The target was the antitoxin protein AbiGi, an abortive phage resistance protein from Flavobacteriales; the sequence used may be one domain of it. The structures and all effects on binding came from a structure prediction model's judgement of the interface, and none was measured.

Target sequence: MKEINQIIHLTESLEVVKSILRHGFFTSYTKESFHGNNILIPMISFANILFRDIGKDQVVDYGKYGIVFERDSIVEKFDLNPVFYVKNHSELETTFKNNFENSIVPQILDFIKDFQSDTGGKNFLDHIKITPLRDEIRALVDSVDNHMNDAFIDSIKKIFERYYSNSLKQVLLLKPYRVQNKNGERRVAYNEREWRKSFFELAYISELNPNGKPNPAYSRWVNTPKPHFTDRYVLDFDFNDIQCIYVDTPNEIQELQHFIADNFKNKSIEINTLEAFKKRENTERPDVGESDHYPSSQE

The site combined a greasy helical surface (Phe100 to Leu109, with Phe160 and Tyr164) with more polar loops: Phe200 to Ile205, Asn209 to Pro216 and His228 to Tyr233. Arg220 and Trp221 lay on a helix beside them. The binder was a 75-residue minibinder of three helices, of which the second and third made most of the contacts.

Starting binder sequence: MSERERERRLLRRGKRFLKRQLRRLRREYGEGDEAFDVVEDQVESFDEDEDIKSFINLLMIVLNFVINYLKKVLQ

A model of the two together, with the target as the first chain:
């Protein structure tokens, strides 16, 4: 069985391709659906698919340009993880949401209410049901007169790293099996075999607050140009990591070749149209049948 | 004082606390980093007439950001 060992970053313009070649991948806020809510997640994503799998749905959502890498190399270099696809409105989707909301949050909520009230951190300890968490909360209560100093931060770090951070990382790697494209049309997201780097340390932005009310920040950031993050949120790569680049039109092949010659001394890369790469792929990986449109080597 | 007024005072104090921690972190380590613009906007957008569950969600977002930012810049 022949494995798909190419991974593709799809993008909407030649200028973005040029920017990636110059500067690497900047993280950006991407809209994802989760359990009846939309979330802006700071991430960089790739599709582990064949060129034949890039159809109208992918062009509508992601554009007509792509930078192709060898999967295993770039997965290791960027620490990419495959997306975990869940059936829409399933018991499993609900379980992930409940684990995130219910595993540690009630204990943190009770602690914060006692802390802010200054009325009885000792009474708060009677409500703690997880012994290791209770000990950390007690240490924090004892430091309440320290004006939220480094001891408070260190105690909160232990709680978040043990319980909250792990649950958050899981949720930020989930995707529904089906999503809507930019035109509102349903498509099967699972067929894109997405791999991503999520920057869980950056603040995600939820469309709805937990009480179901709109989050005003969501509407501002969903419509705002990507924020300029510092270099620590850029994924850099070597020019030689790239297998090839596809563009929309034949004229763009020469334009990108000139850009590379002008900006990268003694570097060259295979550039062609998406259709040319599809044609070569069909010769090298025969289909099971014209109507199937399945990936020939992936399950 | 009513329970609703007590809750509103708690949320107001909590919002001020989050704003103070973010400003302090940004001043010491994060000038020019627009990641702070995103998280600061979420704190500023928080309505003190919201419920406590919504504040706890905001608190988790902010503390996760602060803790991980400190972890990266101090190592």
């Amino acid at each position: 069985m022949k494995e798909i060992n190419q991974i593709i970053h799809l993008t909407e313009s030649l200028e973005v391709v040029k920017s990636i070649l110059r500067h690497g991948f900047f993280t950006s806020y991407t809209k994802e659906s989760f359990h009846g809510n939309n979330i802006l997640i700071p991430m960089i994503s790739f599709a582990n698919i064949l060129f034949r799998d890039i159809g109208k749905d992918q062009v509508v959502d992601y554009g007509k340009y792509g930078i192709v890498f060898e999967r295993d190399s770039i997965v290791e270099k960027f620490d990419l993880n495959p997306v975990f696809y869940v059936k829409n409105h399933s018991e499993l989707e609900t379980t992930f949401k409940n684990n995130f909301e219910n595993s540690i949050v009630p204990q943190i909520l009770d602690f914060i209410k006692d802390f802010q009230s200054d009325t009885g951190g000792k009474n708060f300890l009677d409500h703690i049901k997880i012994t290791p968490l209770r000990d950390e909360i007690r240490a924090l209560v004892d430091s309440v007169d320290n004006h939220m100093n480094d001891a408070f931060i260190d105690s909160i770090k232990k709680i978040f790293e043990r319980y909250y951070s792990n649950s958050l990382k899981q949720v930020l790697l989930l995707k529904p099996y089906r999503v809507q494209n930019k035109n509102g049309e349903r498509r099967v997201a699972y067929n894109e075999r997405e791999w991503r780097k999520s920057f869980f340390e950056l603040a995600y932005i939820s469309e709805l607050n937990p009480n179901g009310k709109p989050n005003p920040a969501y509407s501002r950031w969903v419509n705002t140009p990507k924020p300029h993050f510092t270099d620590r949120y850029v994924l850099d790569f070597d020019f030689n990591d790239i297998q090839c680049i596809y563009v929309d039109t034949p004229n763009e092949i020469q334009e990108l070749q000139h850009f590379i010659a002008d900006n990268f001394k003694n570097k060259s890369i295979e550039i062609n149209t998406l259709e040319a790469f599809k044609k070569r792929e069909n010769t090298e990986r025969p289909d099971v049948g014209e109507s199937d449109h399945y990936p020939s080597s992936q399950e | 004082m009513s329970e609703r007024e007590r809750e509103r005072r708690l949320l107001r104090r909590g919002k001020r606390f989050l704003k103070r921690q973010l400003r302090r972190l940004r001043r010491e380590y994060g000038e020019g980093d627009e990641a702070f613009d995103v998280v600061e906007d979420q704190v500023e957008s928080f309505d003190e007439d919201e419920d406590i569950k919504s504040f706890i969600n905001l608190l988790m977002i902010v503390l996760n950001f602060v803790i991980n930012y400190l972890k990266k810049v101090l190592q």

Trial 1: if glutamine 42 to arginine was tested, it was expected to come out behind the working design, which at this point was the starting sequence. Gln42, on the binder's second helix, hydrogen-bonded to the backbone of target Tyr204 and to target Asn215, and rested against target Ile205. The model could not place Arg42 with confidence, so its contacts cannot be compared. A longer, charged side chain probably fitted this neutral pocket less well.

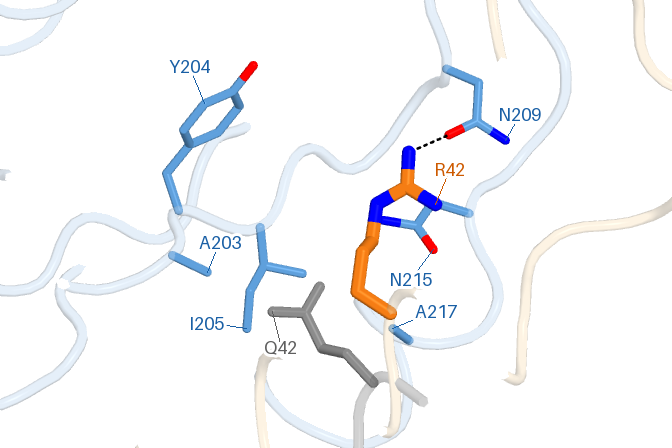
Glutamine 42 to arginine, with the old side chain gray, the new one orange and target residues Ala203, Tyr204, Ile205, Asn209, Asn215 and Ala217 blue. Throughout, dashed lines are the polar contacts of just the one model drawn; the text counts only contacts that most of the models share.

Trial 2: as I see it, aspartate 41 to glutamate with serine 45 to lysine was a predicted loss for binding, and the working design stayed as it was. Both positions lie on the second helix. Glu41 kept the salt bridge to target Arg220 and the hydrogen bond to target Trp221. Lys45 gave up serine's hydrogen bond to Arg220 and lay against target Pro216 instead. Placing a positive charge near an arginine may have hurt, but the pair was not separated.

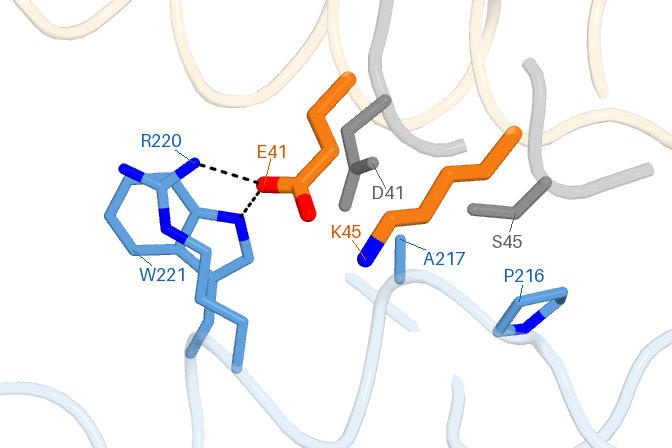
Aspartate 41 to glutamate and serine 45 to lysine, near target residues Pro216, Ala217, Arg220 and Trp221.

Trial 3: computed for phenylalanine 17 to valine with aspartate 51 to leucine was weaker binding to the target, so neither was kept. Residue 17, on the first helix, had no lasting contact before or after, and residue 51, in the loop before the third helix, only grazed target Asn211 in both versions. The binder shifted, however. Leu63 gained target Leu140, while Gln42 lost its bond to Asn215, Ile52 left target Leu109 and Phe65 left target Leu202. Those losses may explain the result, though not which substitution caused it.

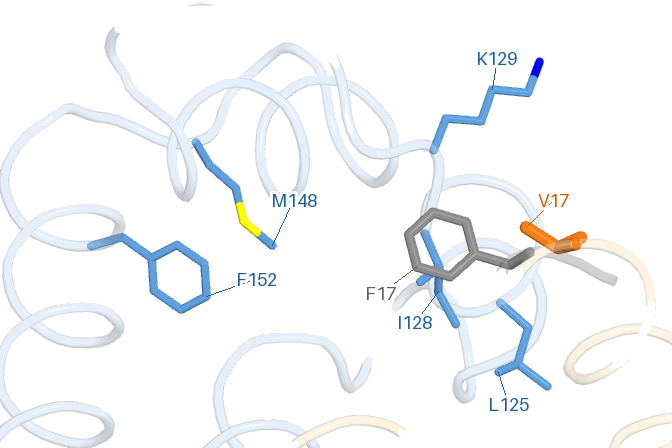
Phenylalanine 17 to valine, near target residues Leu125, Ile128, Lys129, Met148 and Phe152.

Trial 4: if leucine 63 to isoleucine was tested, it was expected to come out level with the working design, which was left unchanged. Leu63, on the third helix, sat against target Phe160; Ile63 kept that contact and added target Ile156. Elsewhere, Ser54 lost its hydrogen bond to target Asn211. Leucine and isoleucine are equally greasy and equal in size, which probably accounts for the small difference.

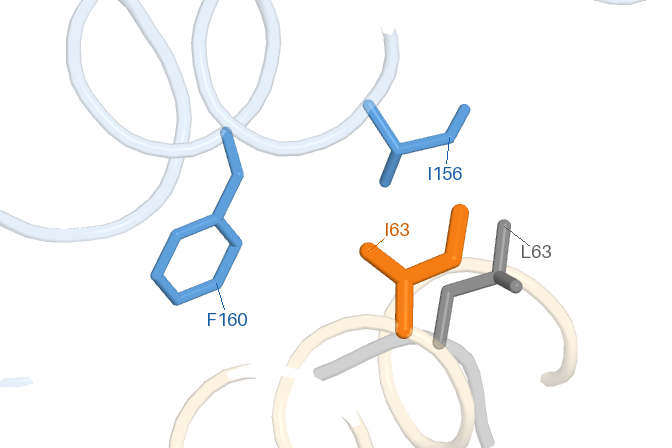
Leucine 63 to isoleucine, near target residues Ile156 and Phe160.

Trial 5: as I see it, asparagine 57 to histidine was a predicted gain for binding, and it was carried forward into the working design. Residue 57, on the third helix, lay against target Pro210 both before and after. The binder also settled into a slightly different position, in which Met60 reached target Ile104. Histidine's larger ring probably offered the proline more surface than asparagine did.

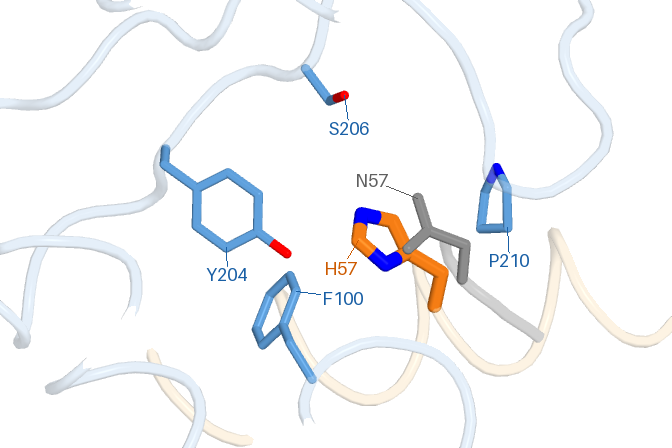
Asparagine 57 to histidine, near target residues Phe100, Tyr204, Ser206 and Pro210.

Trial 6: computed for aspartate 37 to phenylalanine was essentially unaltered binding to the target, and aspartate was retained. Asp37, on the second helix, had rested against target Trp221. Phe37 only grazed that tryptophan after the binder shifted, and Val39 lost its contact with target Ala203. An aromatic partner might have been expected to suit a tryptophan, but the contacts show no such benefit, nor do they explain why the losses cost nothing.

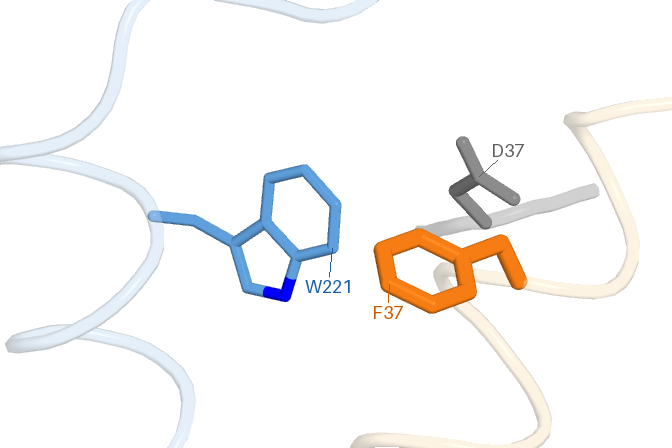
Aspartate 37 to phenylalanine, near target residue Trp221.

Trial 7: if lysine 53 to leucine was tested, it was expected to come out behind the working design, and it was not kept. Lys53, near the start of the third helix, hydrogen-bonded to target Asn102 and lay along target Val105 and Pro210. Leu53 kept the two greasy contacts but lost the hydrogen bond, and Met60 lost Ile104 as the binder moved. Leucine's side chain cannot hydrogen-bond, a likely part of the cost.

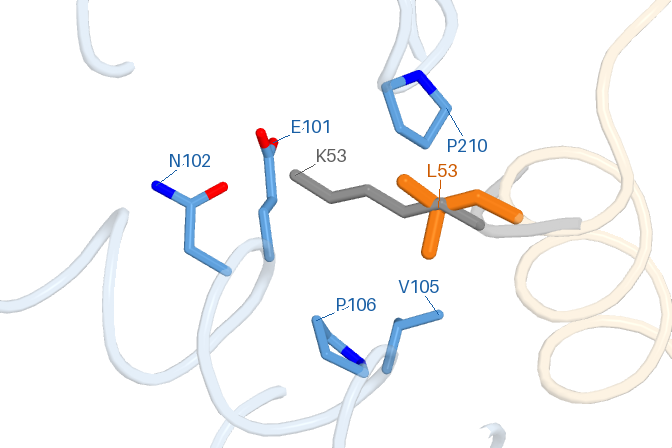
Lysine 53 to leucine, near target residues Glu101, Asn102, Val105, Pro106 and Pro210.

Trial 8: as I see it, valine 73 to tyrosine was a predicted non-event for binding, and the working design stood. Val73, near the end of the third helix, had only brushed target Arg232, and Tyr73 found no lasting partner. The binder shifted, and two contacts dropped out: Val39 with Ala203, and Asp51 with Asn211. The position probably lies too far out for its side chain to matter much.

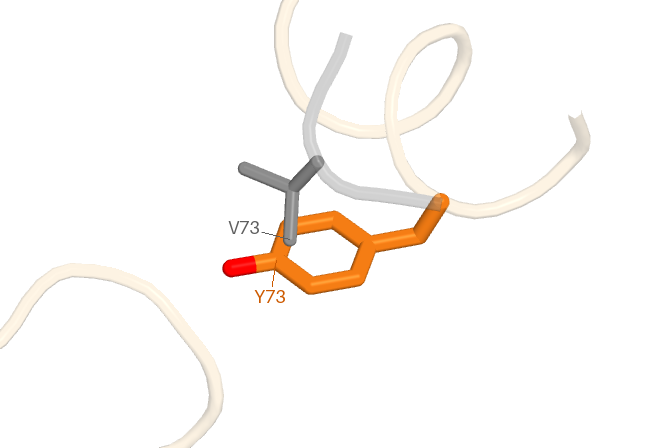
Valine 73 to tyrosine, with the old binder laid onto the new pose and no target residue close enough to be drawn.

Trial 9: computed for valine 39 to arginine with isoleucine 61 to methionine was much weaker binding to the target, and both were dropped. Val39, on the second helix, had rested against target Ala203; Ile61, on the third, had covered Ala203 and Tyr204. The model gave no trustworthy placement for either new side chain. Arginine's charge and bulk would be expected to sit poorly against a small alanine, but the share of each substitution is unknown.

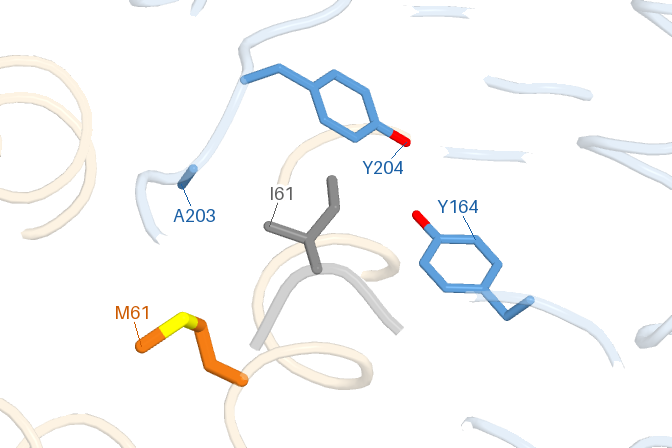
Isoleucine 61 to methionine, with the variant laid onto the earlier design's pose, near target residues Tyr164, Ala203 and Tyr204.

Trial 10: if valine 38 to leucine with histidine 57 to valine was tested, it was expected to come out behind the working design, which kept both original residues. Leu38, on the second helix, held valine's contacts with target Tyr29, Ile205 and Trp221 and added Ala203. Val57 still touched Pro210. Glu34 gained a hydrogen bond to the backbone of target Thr230, but Asp51 lost Asn211 and Lys53 lost Asn102. Replacing histidine with a smaller side chain may have contributed; the pair leaves this open.

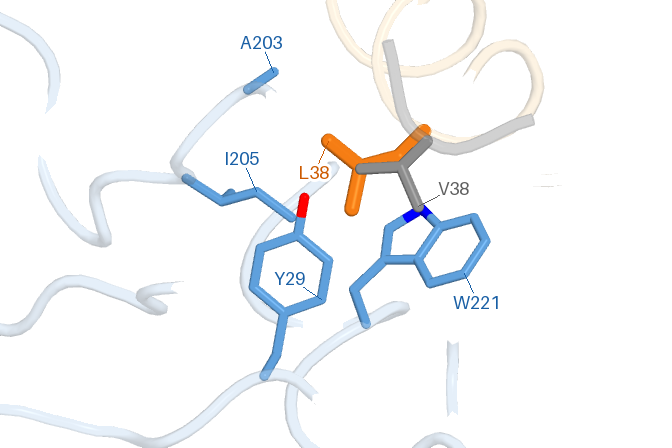
Valine 38 to leucine, near target residues Tyr29, Ala203, Ile205 and Trp221.

Trial 11: as I see it, arginine 13 to lysine with glutamate 34 to aspartate was a predicted non-event for binding, and neither was adopted. Residue 13, on the first helix, had no lasting contact in either form. Asp34, at the start of the second helix, stayed against target His228 but lost glutamate's hydrogen bond to its backbone. Some contacts appeared elsewhere, including Gln21 with target Met148, while the bonds from Asp51 and Lys53 disappeared. Both substitutions preserved charge, which fits the level result.

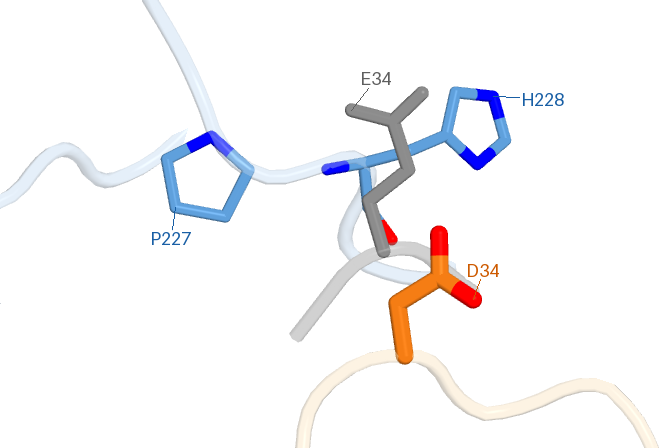
Glutamate 34 to aspartate, near target residues Pro227 and His228.

Trial 12: computed for aspartate 51 to leucine, this time alone, was much weaker binding to the target, and aspartate stayed. Asp51 had hydrogen-bonded to Asn211 and rested against it; Leu51 kept no lasting contact. Lys53 also lost Asn102, while Glu34 gained target Pro227. A greasy side chain probably suits a polar asparagine poorly, although the contacts alone do not account for so large a drop.

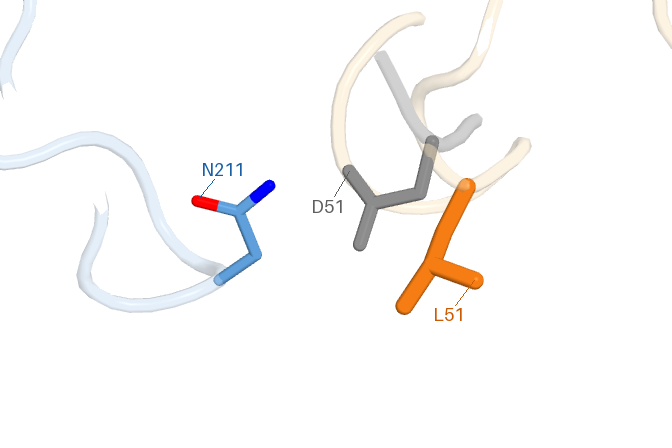
Aspartate 51 to leucine, near target residue Asn211.

Trial 13: if arginine 6 to serine was tested, it was expected to come out level with the working design, which did not change. Residue 6, near the start of the first helix, touched nothing steadily in either form. Val39 lost Ala203 and Asp51 lost its bond to Asn211, yet the prediction hardly moved, so those single contacts are poor guides by themselves.

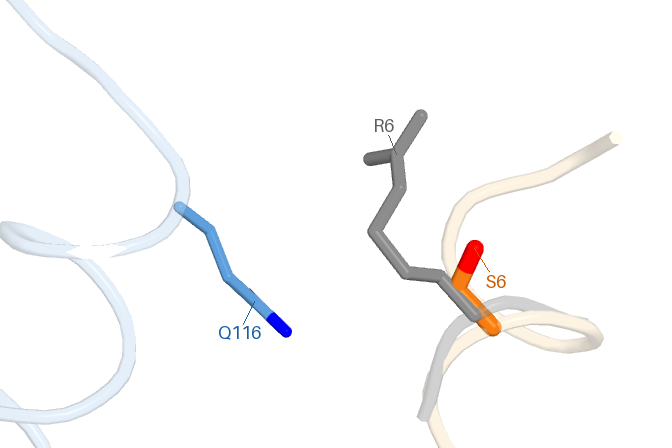
Arginine 6 to serine, near target residue Gln116.

Trial 14: as I see it, glutamate 34 to aspartate with tyrosine 69 to glutamate was a predicted non-event for binding, and the working design was retained. Asp34 this time kept both the contact with His228 and the hydrogen bond to its backbone. On the third helix, Tyr69 had only grazed target Arg232 and Tyr233, whereas Glu69 formed a salt bridge with Arg232, as opposite charges allow. The contacts do not explain why this brought no advantage.

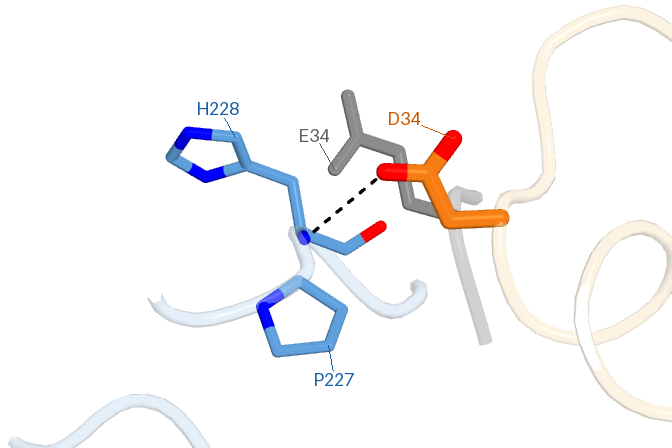
Glutamate 34 to aspartate, near target residues Pro227 and His228.

Trial 15: computed for valine 38 to proline was tighter binding to the target, and proline was carried forward alongside His57. Pro38 kept Tyr29 and Trp221 but let go of Ile205, while Lys53 came to rest against target Glu101. Proline's compact, nonpolar ring may suit the two aromatic residues, though the contact changes do not clearly explain the gain.

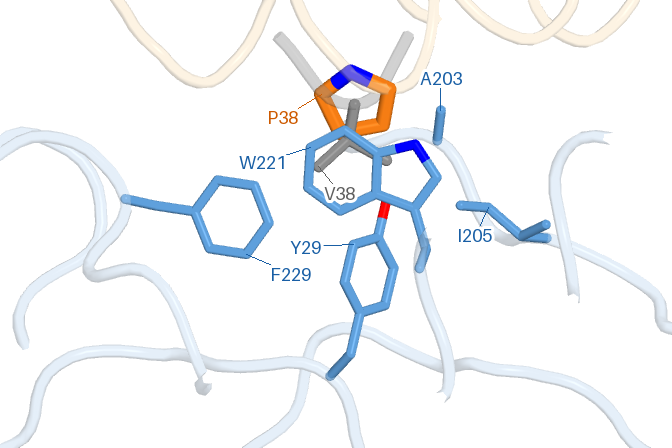
Valine 38 to proline, near target residues Tyr29, Ala203, Ile205, Trp221 and Phe229.

Trial 16: if valine 66 to threonine was tested, it was expected to come out level with the working design, which kept valine. Residue 66, on the third helix, had no lasting target contact before or after, and no other contact changed. With little to touch, the added polarity probably had little effect.

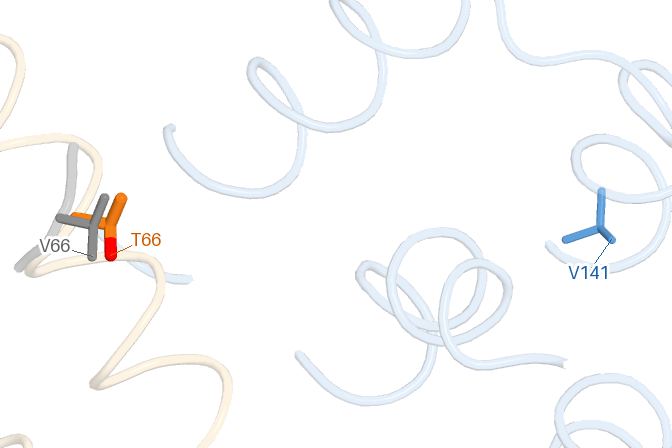
Valine 66 to threonine, near target residue Val141.

Trial 17: as I see it, arginine 13 to glutamate with lysine 72 to arginine was a predicted gain for binding, and both entered the working design. Glu13 only grazed target Asn123 and Leu125. Lys72, on the third helix, had brushed Arg232 and Tyr233; Arg72 hydrogen-bonded to Tyr233 and lay against it, despite sitting near the like charge of Arg232. The firmer hold on Tyr233 may have helped, but the two substitutions were never separated.

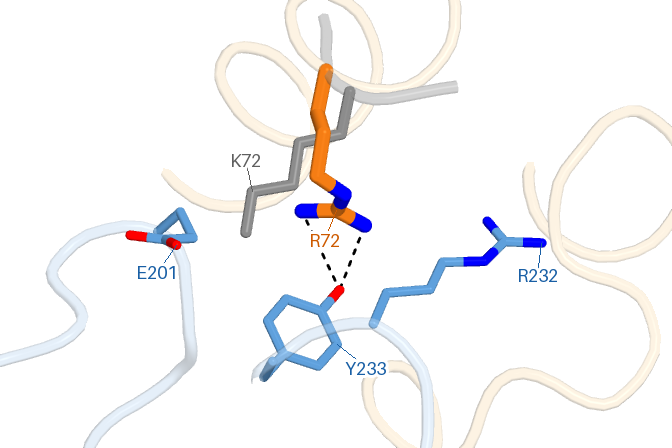
Lysine 72 to arginine, near target residues Glu201, Arg232 and Tyr233.

The best design overall was therefore the one from trial 17, carrying His57, Pro38, Glu13 and Arg72. It was predicted to bind far better than the starting sequence.

Final binder sequence: MSERERERRLLREGKRFLKRQLRRLRREYGEGDEAFDPVEDQVESFDEDEDIKSFIHLLMIVLNFVINYLKRVLQ

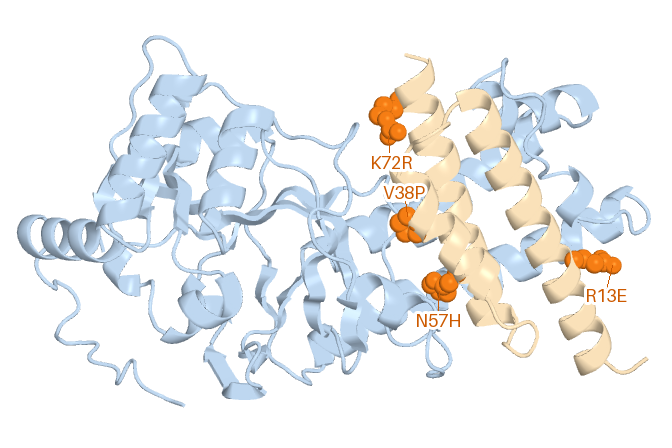
The whole final complex, with the target pale blue, the binder pale orange and the side chains that differ from the start shown as orange spheres.

Taken together, the predictions favored a binder that matched the target's mixed surface. On the third helix, positions 56, 60, 63 and 67 carried greasy side chains against target residues such as Ile104, Ile108 and Phe160, and position 63 accepted either leucine or isoleucine. Position 57 favored histidine over asparagine beside Pro210. On the second helix, position 38 favored proline over valine next to Tyr29 and Trp221; leucine there was tried only in a losing pair.

The polar loops called for side chains that could hydrogen-bond or pair charges. Neutral glutamine was preferred to arginine at position 42, lysine to leucine at 53, and aspartate to leucine at 51. Asp41 faced Arg220 in the final model, where an acid makes chemical sense. Arginine at 72 looked promising beside Tyr233, with its share of the gain unresolved. The substitutions tried at positions 6, 66 and 73, away from firm contacts, changed little.

The predictions advised against greasy replacements beside Asn211 and Asn102, and against added positive charge at position 42. Charge or bulk beside Ala203, and lysine near Arg220, also look unwise, but those warnings rest on paired substitutions and remain tentative.